User: The target is archaeal translation initiation factor 6, which associates with the large ribosomal subunit. Where does this minibinder sit on it?

Target: MVHVDKINFKGDPNIGLYALATDSFVLIGEELNKKQTELLKEVFQVPIITSKIYGTPFAGIFCSANKEVLLVPDLIFDSEFKSLKKQLKDIVKVKKFKTVHTALGNTILVNDTHAIVSSDFSTEEMRKIEKIMDVKIKKIEIAESNVPGAYGILTNKGAIFGSITSDPSVEELEKYLKIEVGIGTISTGSSIISSGVIANSNGFLVSDNSSGFEIGRVDESLGFIGK

Starting binder: MRRRRRREKLLKIIKKKVREILEEIVDKYSDDPELIRDLRLLVDELSEVLAFYAGSLSEDTVEELIEHQREVVEEYAKRRRR

Co-folded model of the target and the binder:
Amino acid sequence: MVHVDKINFKGDPNIGLYALATDSFVLIGEELNKKQTELLKEVFQVPIITSKIYGTPFAGIFCSANKEVLLVPDLIFDSEFKSLKKQLKDIVKVKKFKTVHTALGNTILVNDTHAIVSSDFSTEEMRKIEKIMDVKIKKIEIAESNVPGAYGILTNKGAIFGSITSDPSVEELEKYLKIEVGIGTISTGSSIISSGVIANSNGFLVSDNSSGFEIGRVDESLGFIGK
Amino acid sequence: MRRRRRREKLLKIIKKKVREILEEIVDKYSDDPELIRDLRLLVDELSEVLAFYAGSLSEDTVEELIEHQREVVEEYAKRRRR
């Protein structure tokens, strides 16, 4: 059984822009060949759902999800929304979220119990996310940025954040999440971890220009290597 | 160094192309200020995504996605006005 492998999508190593994975499903915005489909099934061990979002392949940027819901931008095309609801009928609810912060994958870092959200969200928006996704929710600055979903990976098993994340932020994250969190890079030195990683509790895919050291840090941080 | 210089070049390309797209939107949809507002928000969001990832993406990928932005704007406008 393979829990980790390297991949690209049409030569693009920034695989996380095109996909998101949960312990309930994987959503991908690019077409997969047969080999890639078999790999995703083996690694993630959950259903694979395909859809464009805003007519783009950027499902990982524009969507956020956990066991309760796939959250999509309010202005999603009607055909995309209808298709997603059909494909996910027995898996998760699909809900539109009305916000000016439409890059939901960049602004909402979430698993089945906790969310870390952008400081740009209003208190009202924060409470809606908390209720819809049924999670504890908090604003924590990651990498001195307002895009926690770009600088972090959070699964039900572990977490890793970009290497430019401050020590105070790491301490706050560990206290809030009640786990040790990893710090690393991907794609040969990038702190934008989510651009090069697609992960759930069963495994992860990593950009094919990542080093063995980078892959090992993700592997350890997400709890696959014993520690 | 090389990553920083590449990012700066790509940011200039993104800014120039975004300005061109916004001017096209205003010209094409001048009679519909609500649509212009929505299209500007969409362009701004997509442009922020591109700018954020500029150091990670190839120049060809950035240019391809910028050109695709026009198609997304047109498709969005068609669906909103239907």

Reply: Its second and third helices lie across a loop-rich surface that includes the target's F58, F62, F77 and Y151. All structures and binding outcomes here are computed, not measured.

User: Does L42→E + L57→I improve binding?

Reply: No, it is a predicted regression. The binder's L42, in helix 2, originally grazes the target's Y54, and its loop residue L57 grazes N14 and L17. The variant has no reliable pose. A charge beside an aromatic ring may be unwelcome, but the edits cannot be separated.

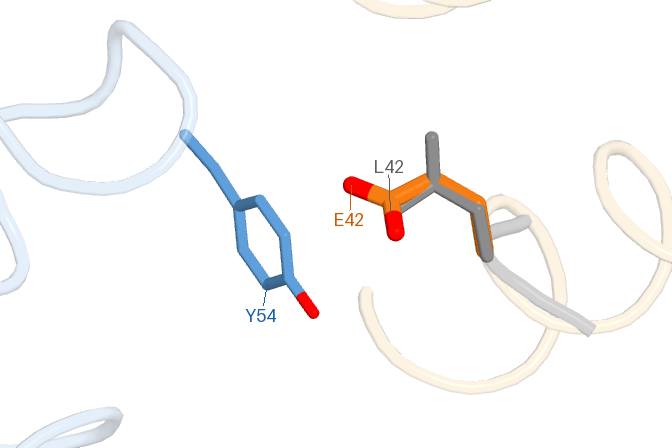
L42→E laid onto the earlier pose near the target's Y54, with the old side chain gray, the new one orange and target residues blue. In every panel, a dashed line is a polar contact in that particular model; the discussion ignores those that don't recur across predictions.

User: How does L42→F + L46→F + L57→A affect recognition?

Reply: Predicted recognition suffers badly, with no dependable pose. In helix 2, the binder's L46 starts against the target's F62. Two larger rings might crowd that face, while alanine shortens the loop's reach.

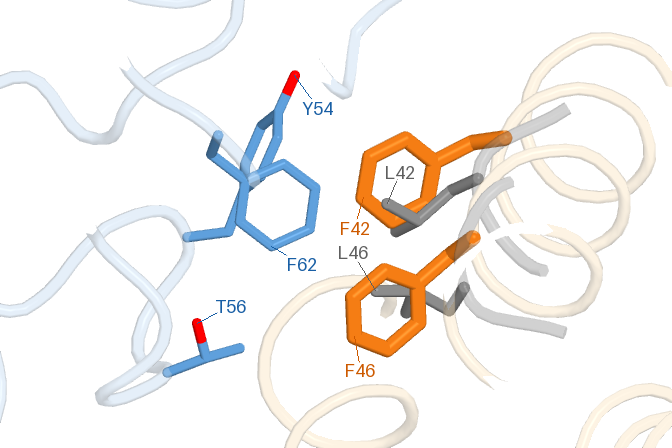
L46→F and L42→F with the target's Y54, T56 and F62.

User: What happens if we go with E45→L?

Reply: Modelled binding gets much weaker. Glutamate on helix 2 rests against the target's T102, whereas leucine yields no convincing placement. This spot may need a polar tip.

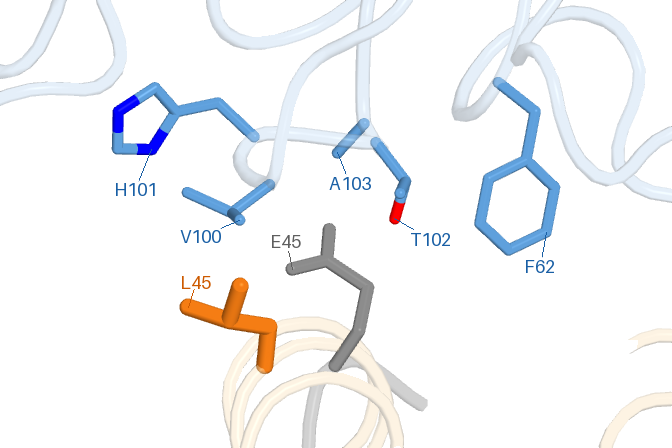
E45→L with the target's V100, H101 and T102.

User: What does R3→L do to the strength of the complex?

Reply: Nothing notable is predicted. Neither side chain at this helix 1 position keeps a steady contact with the target, and the starting design remains the running best.

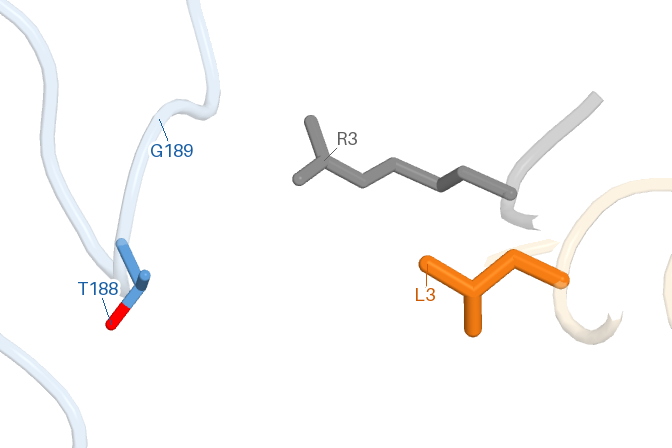
R3→L with the target's T188 and G189.

User: Rate Y53→T.

Reply: Very harmful, by prediction. The binder's Y53, in helix 2, lies against the target's L17 and I61 and hydrogen-bonds to N106. Threonine is probably too short to do either job, and the pose becomes uncertain.

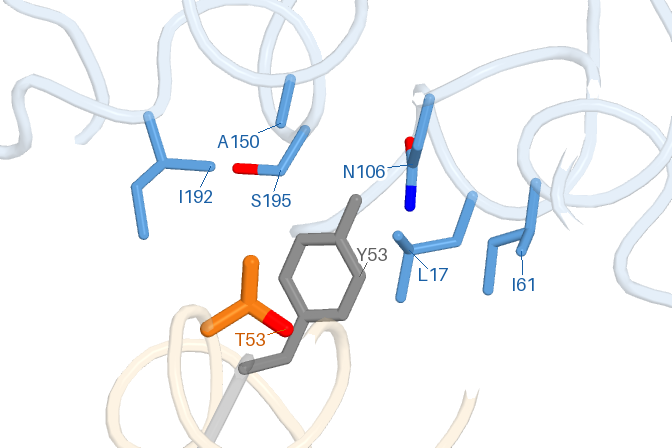
Y53→T with the target's L17, I61 and N106.

User: Is F52→L + Y53→F an improvement?

Reply: No, it is a large predicted regression, without a trustworthy pose. The binder's F52 nestles among the target's V147, A150, Y151 and I192. Leucine offers less surface there, and phenylalanine at 53 lacks the hydroxyl for bonding to N106. Either loss could matter.

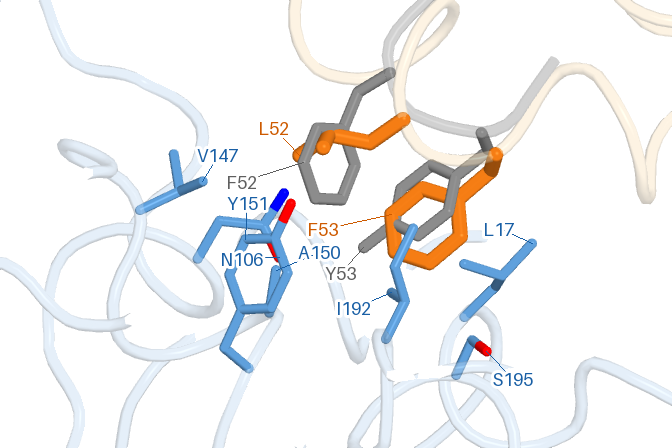
Y53→F and F52→L with the target's N106, V147, Y151 and I192.

User: How does S56→I affect recognition?

Reply: Predicted recognition improves, making this the running best. The binder's loop keeps its backbone hydrogen bond to the target's N14, and isoleucine now packs against that residue too. The larger side chain plausibly covers surface that serine leaves bare.

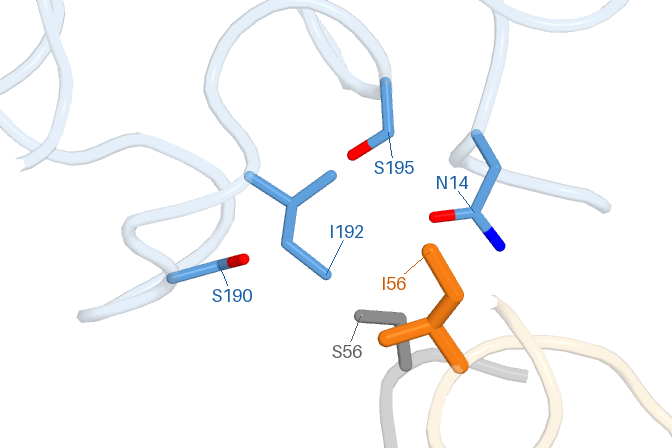
S56→I with the target's N14, I192 and S195.

User: What happens with Y53→R + E75→W + Y76→F?

Reply: Expected binding gets far weaker, and no reliable pose emerges. Before the edits, the binder's Y53 bonds to N106, while E75 and Y76 in helix 3 lean on the target's F77 and L75. Arginine may suit the greasy surroundings of L17 and I61 poorly, though it is not tested alone.

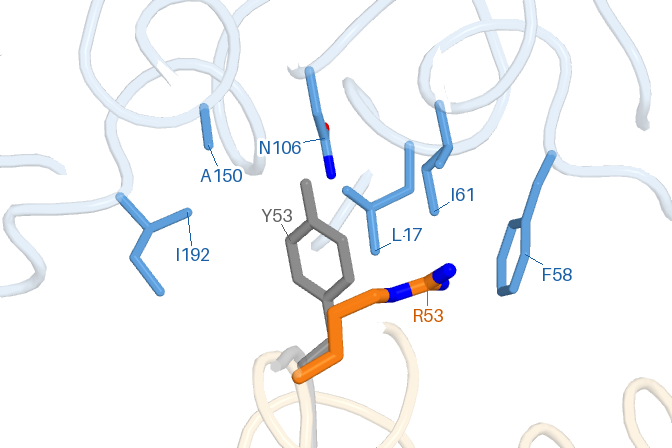
Y53→R laid onto the earlier pose, with the target's L17, I61 and N106.

User: What does T61→L + L65→W do to the complex?

Reply: It strengthens the modelled complex, and both helix 3 edits join the running best. The binder's L65 packs only against the target's F58, but tryptophan spans F58, I61 and F62. Binder position 61 still just brushes Y18 and F58, and now D12. Elsewhere, the binder's V49 moves from the target's I61 to A103, and its H68 gains packing and a hydrogen bond to the backbone of G55. Fuller coverage of the hydrophobic patch is a likely explanation, though credit belongs to the pair.

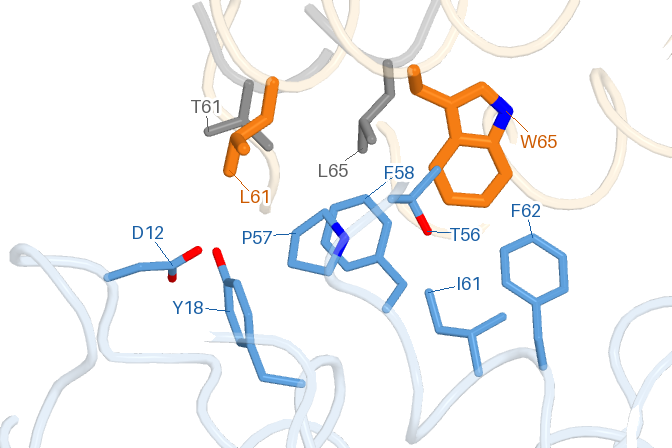
L65→W and T61→L with the target's Y18, F58, I61 and F62.

User: Rate E71→R.

Reply: Harmful, the predictions suggest. Glutamate in helix 3 rests on the target's F77, while arginine finds no steady partner. The pose shifts, and despite some new contacts, the binder's L42, E45 and V49 lose their packing on L75, V100 and A103.

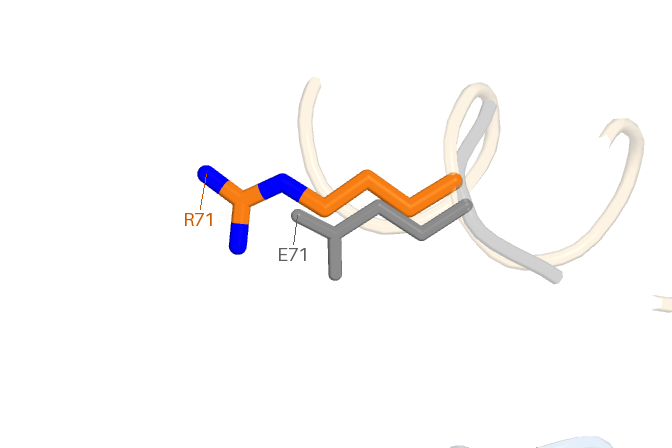
E71→R, with the old binder laid onto the new pose.

User: Does E45→Q improve binding?

Reply: No, it is a predicted regression. In the running best, the binder's E45 packs against the target's V100; glutamine only skims V100 and H101. The binder's V72 also loses F77. Since leucine fares poorly too, the charge may matter, although no salt bridge is seen.

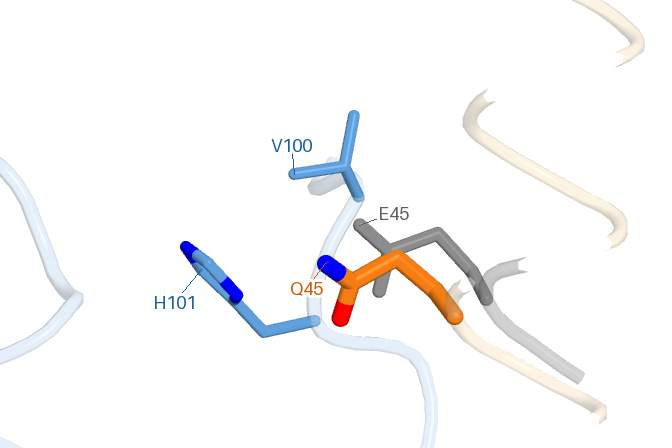
E45→Q with the target's V100 and H101.

User: How does I56→N + L57→W + E71→V affect recognition?

Reply: Predicted recognition suffers greatly. The binder's N56 adds a hydrogen bond to the target's N14, and W57 keeps F58 while reaching L17 and bonding to D12. However, V71 lets go of F77, and the binder's L42, E45 and V49 slip off L75, V100 and A103. The loop's gains may come at the expense of helix 2 seating.

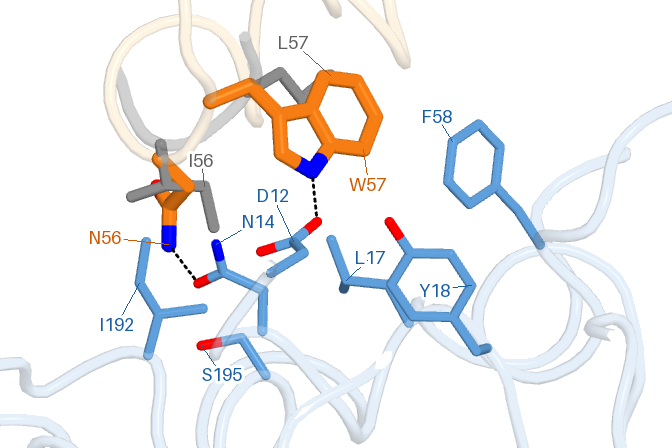
I56→N and L57→W with the target's D12, N14, L17 and F58.

User: What happens if we go with F52→Y?

Reply: Computed binding gets much weaker. Tyrosine keeps the target's V147, A150 and Y151 and gains a hydrogen bond to Y151, but loses I192. The binder's L42, E45 and V49 again lose those same partners. Accommodating a hydroxyl in this largely nonpolar pocket probably disturbs the helix.

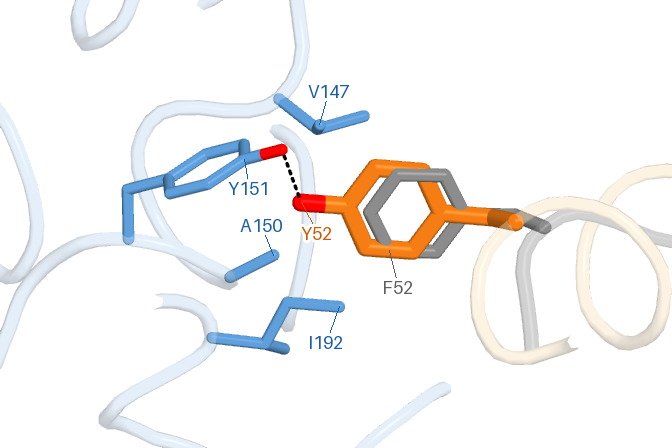
F52→Y with the target's V147, A150, Y151 and I192.

User: What does L46→P + Y76→S + R79→T do to the complex?

Reply: It weakens the predicted complex sharply. The binder's L46 packs against the target's Y54, F62 and T102, whereas proline, which tends to disrupt helices, hardly reaches F62. In helix 3, serine gives up the contact of Y76 with the target's L75. Threonine forfeits all that R79 provides: packing on L75, hydrogen bonds to the backbone of D74 and I76, and a salt bridge with D78. How these losses share the blame is unclear.

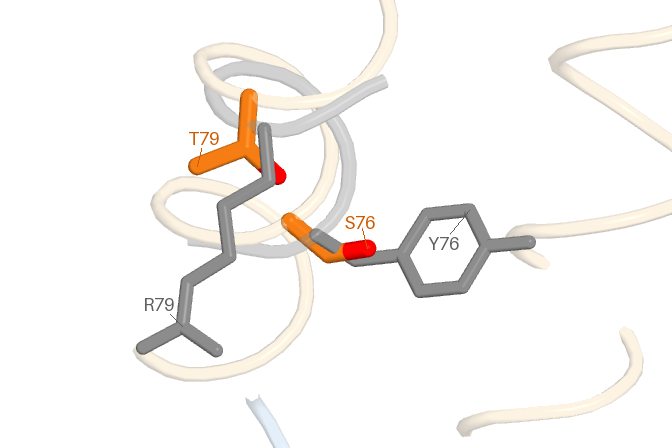
R79→T and Y76→S, with the old binder laid onto the new pose.

User: Rate K12→R + H68→A + E71→R.

Reply: Beneficial, by prediction, and all three enter the running best. Binder position 12, in helix 1, has no steady target contact either way. A68 gives up histidine's bond to the target's G55 and only grazes Y54 and T56. This time R71 packs on F77, and the binder's E45 gains a hydrogen bond to T102. Because E71→R alone fares worse, context evidently matters. The smaller residue at 68 may let helix 3 settle differently, but the contacts do not establish that.

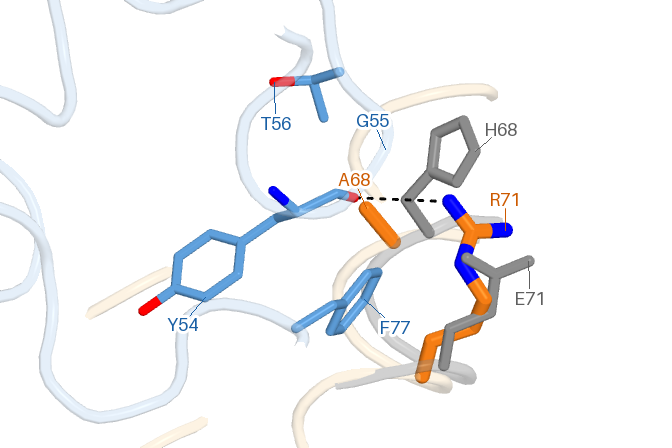
H68→A and E71→R with the target's Y54, G55, T56 and F77.

User: Is E64→I + K78→R an improvement?

Reply: Yes, a predicted improvement, and both helix 3 edits are kept. The binder's E64 merely brushes the target's G55 and P57, whereas isoleucine packs against T56, and the binder's A68 now packs on Y54. R78 comes lightly into touch with the target's D78, which lysine does not steadily reach. A snugger nonpolar fit and favorable charge could both contribute.

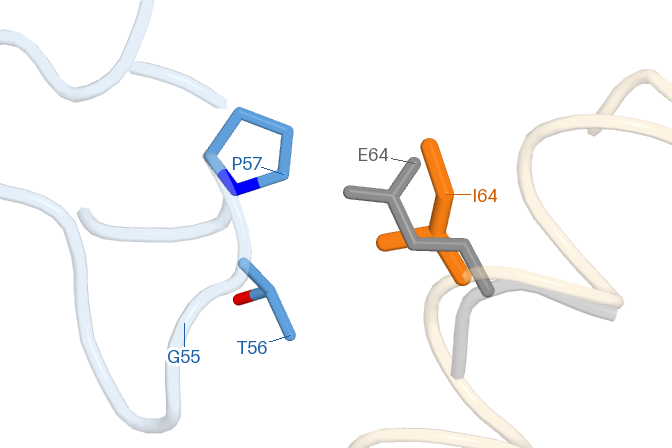
E64→I with the target's G55, T56 and P57.

User: Which design is best overall?

Reply: The one from that round, combining K12→R + S56→I + T61→L + E64→I + L65→W + H68→A + E71→R + K78→R. Its predicted binding is far better than the starting design's, and its interface is confidently modelled.

Final binder: MRRRRRREKLLRIIKKKVREILEEIVDKYSDDPELIRDLRLLVDELSEVLAFYAGILSEDLVEIWIEAQRRVVEEYARRRRR

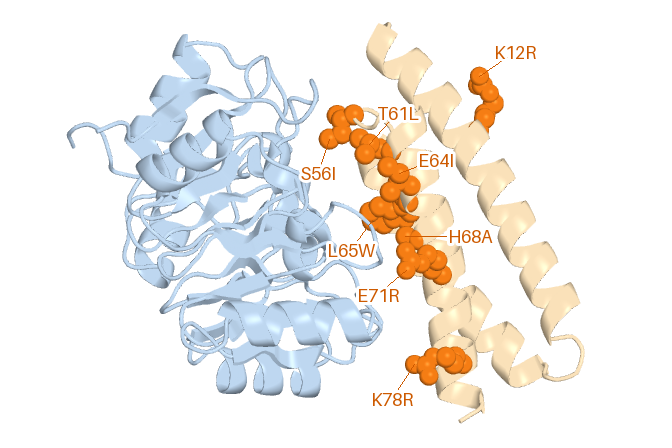
The whole final complex, with the target pale blue, the binder pale orange and side chains that differ from the start as orange spheres.

User: What does this target want from a binder?

Reply: The predictions favor keeping the binder's helix 2 intact: F52 in the pocket around the target's Y151 and I192, Y53 packing and hydrogen-bonding at N106, and glutamate at 45 beside V100. Its L42, L46 and V49 supply aliphatic packing, and isoleucine at loop position 56 covers the target's N14.

On helix 3, they favor hydrophobic residues along the target's Y54 to F62 stretch, with W65 the broadest, supported by L61, I64 and a small A68, though these succeed only in combinations. Farther along, the binder's R71, V72 and Y76 cover the target's F77 and L75, while R79 pairs with D78.

They argue against a hydroxyl at binder position 52, threonine at 53, leucine or glutamine at 45, arginine at 71 without its accompanying edits, and probably proline within helix 2. Extra hydrogen bonds are not favored when they come with lost packing along that helix.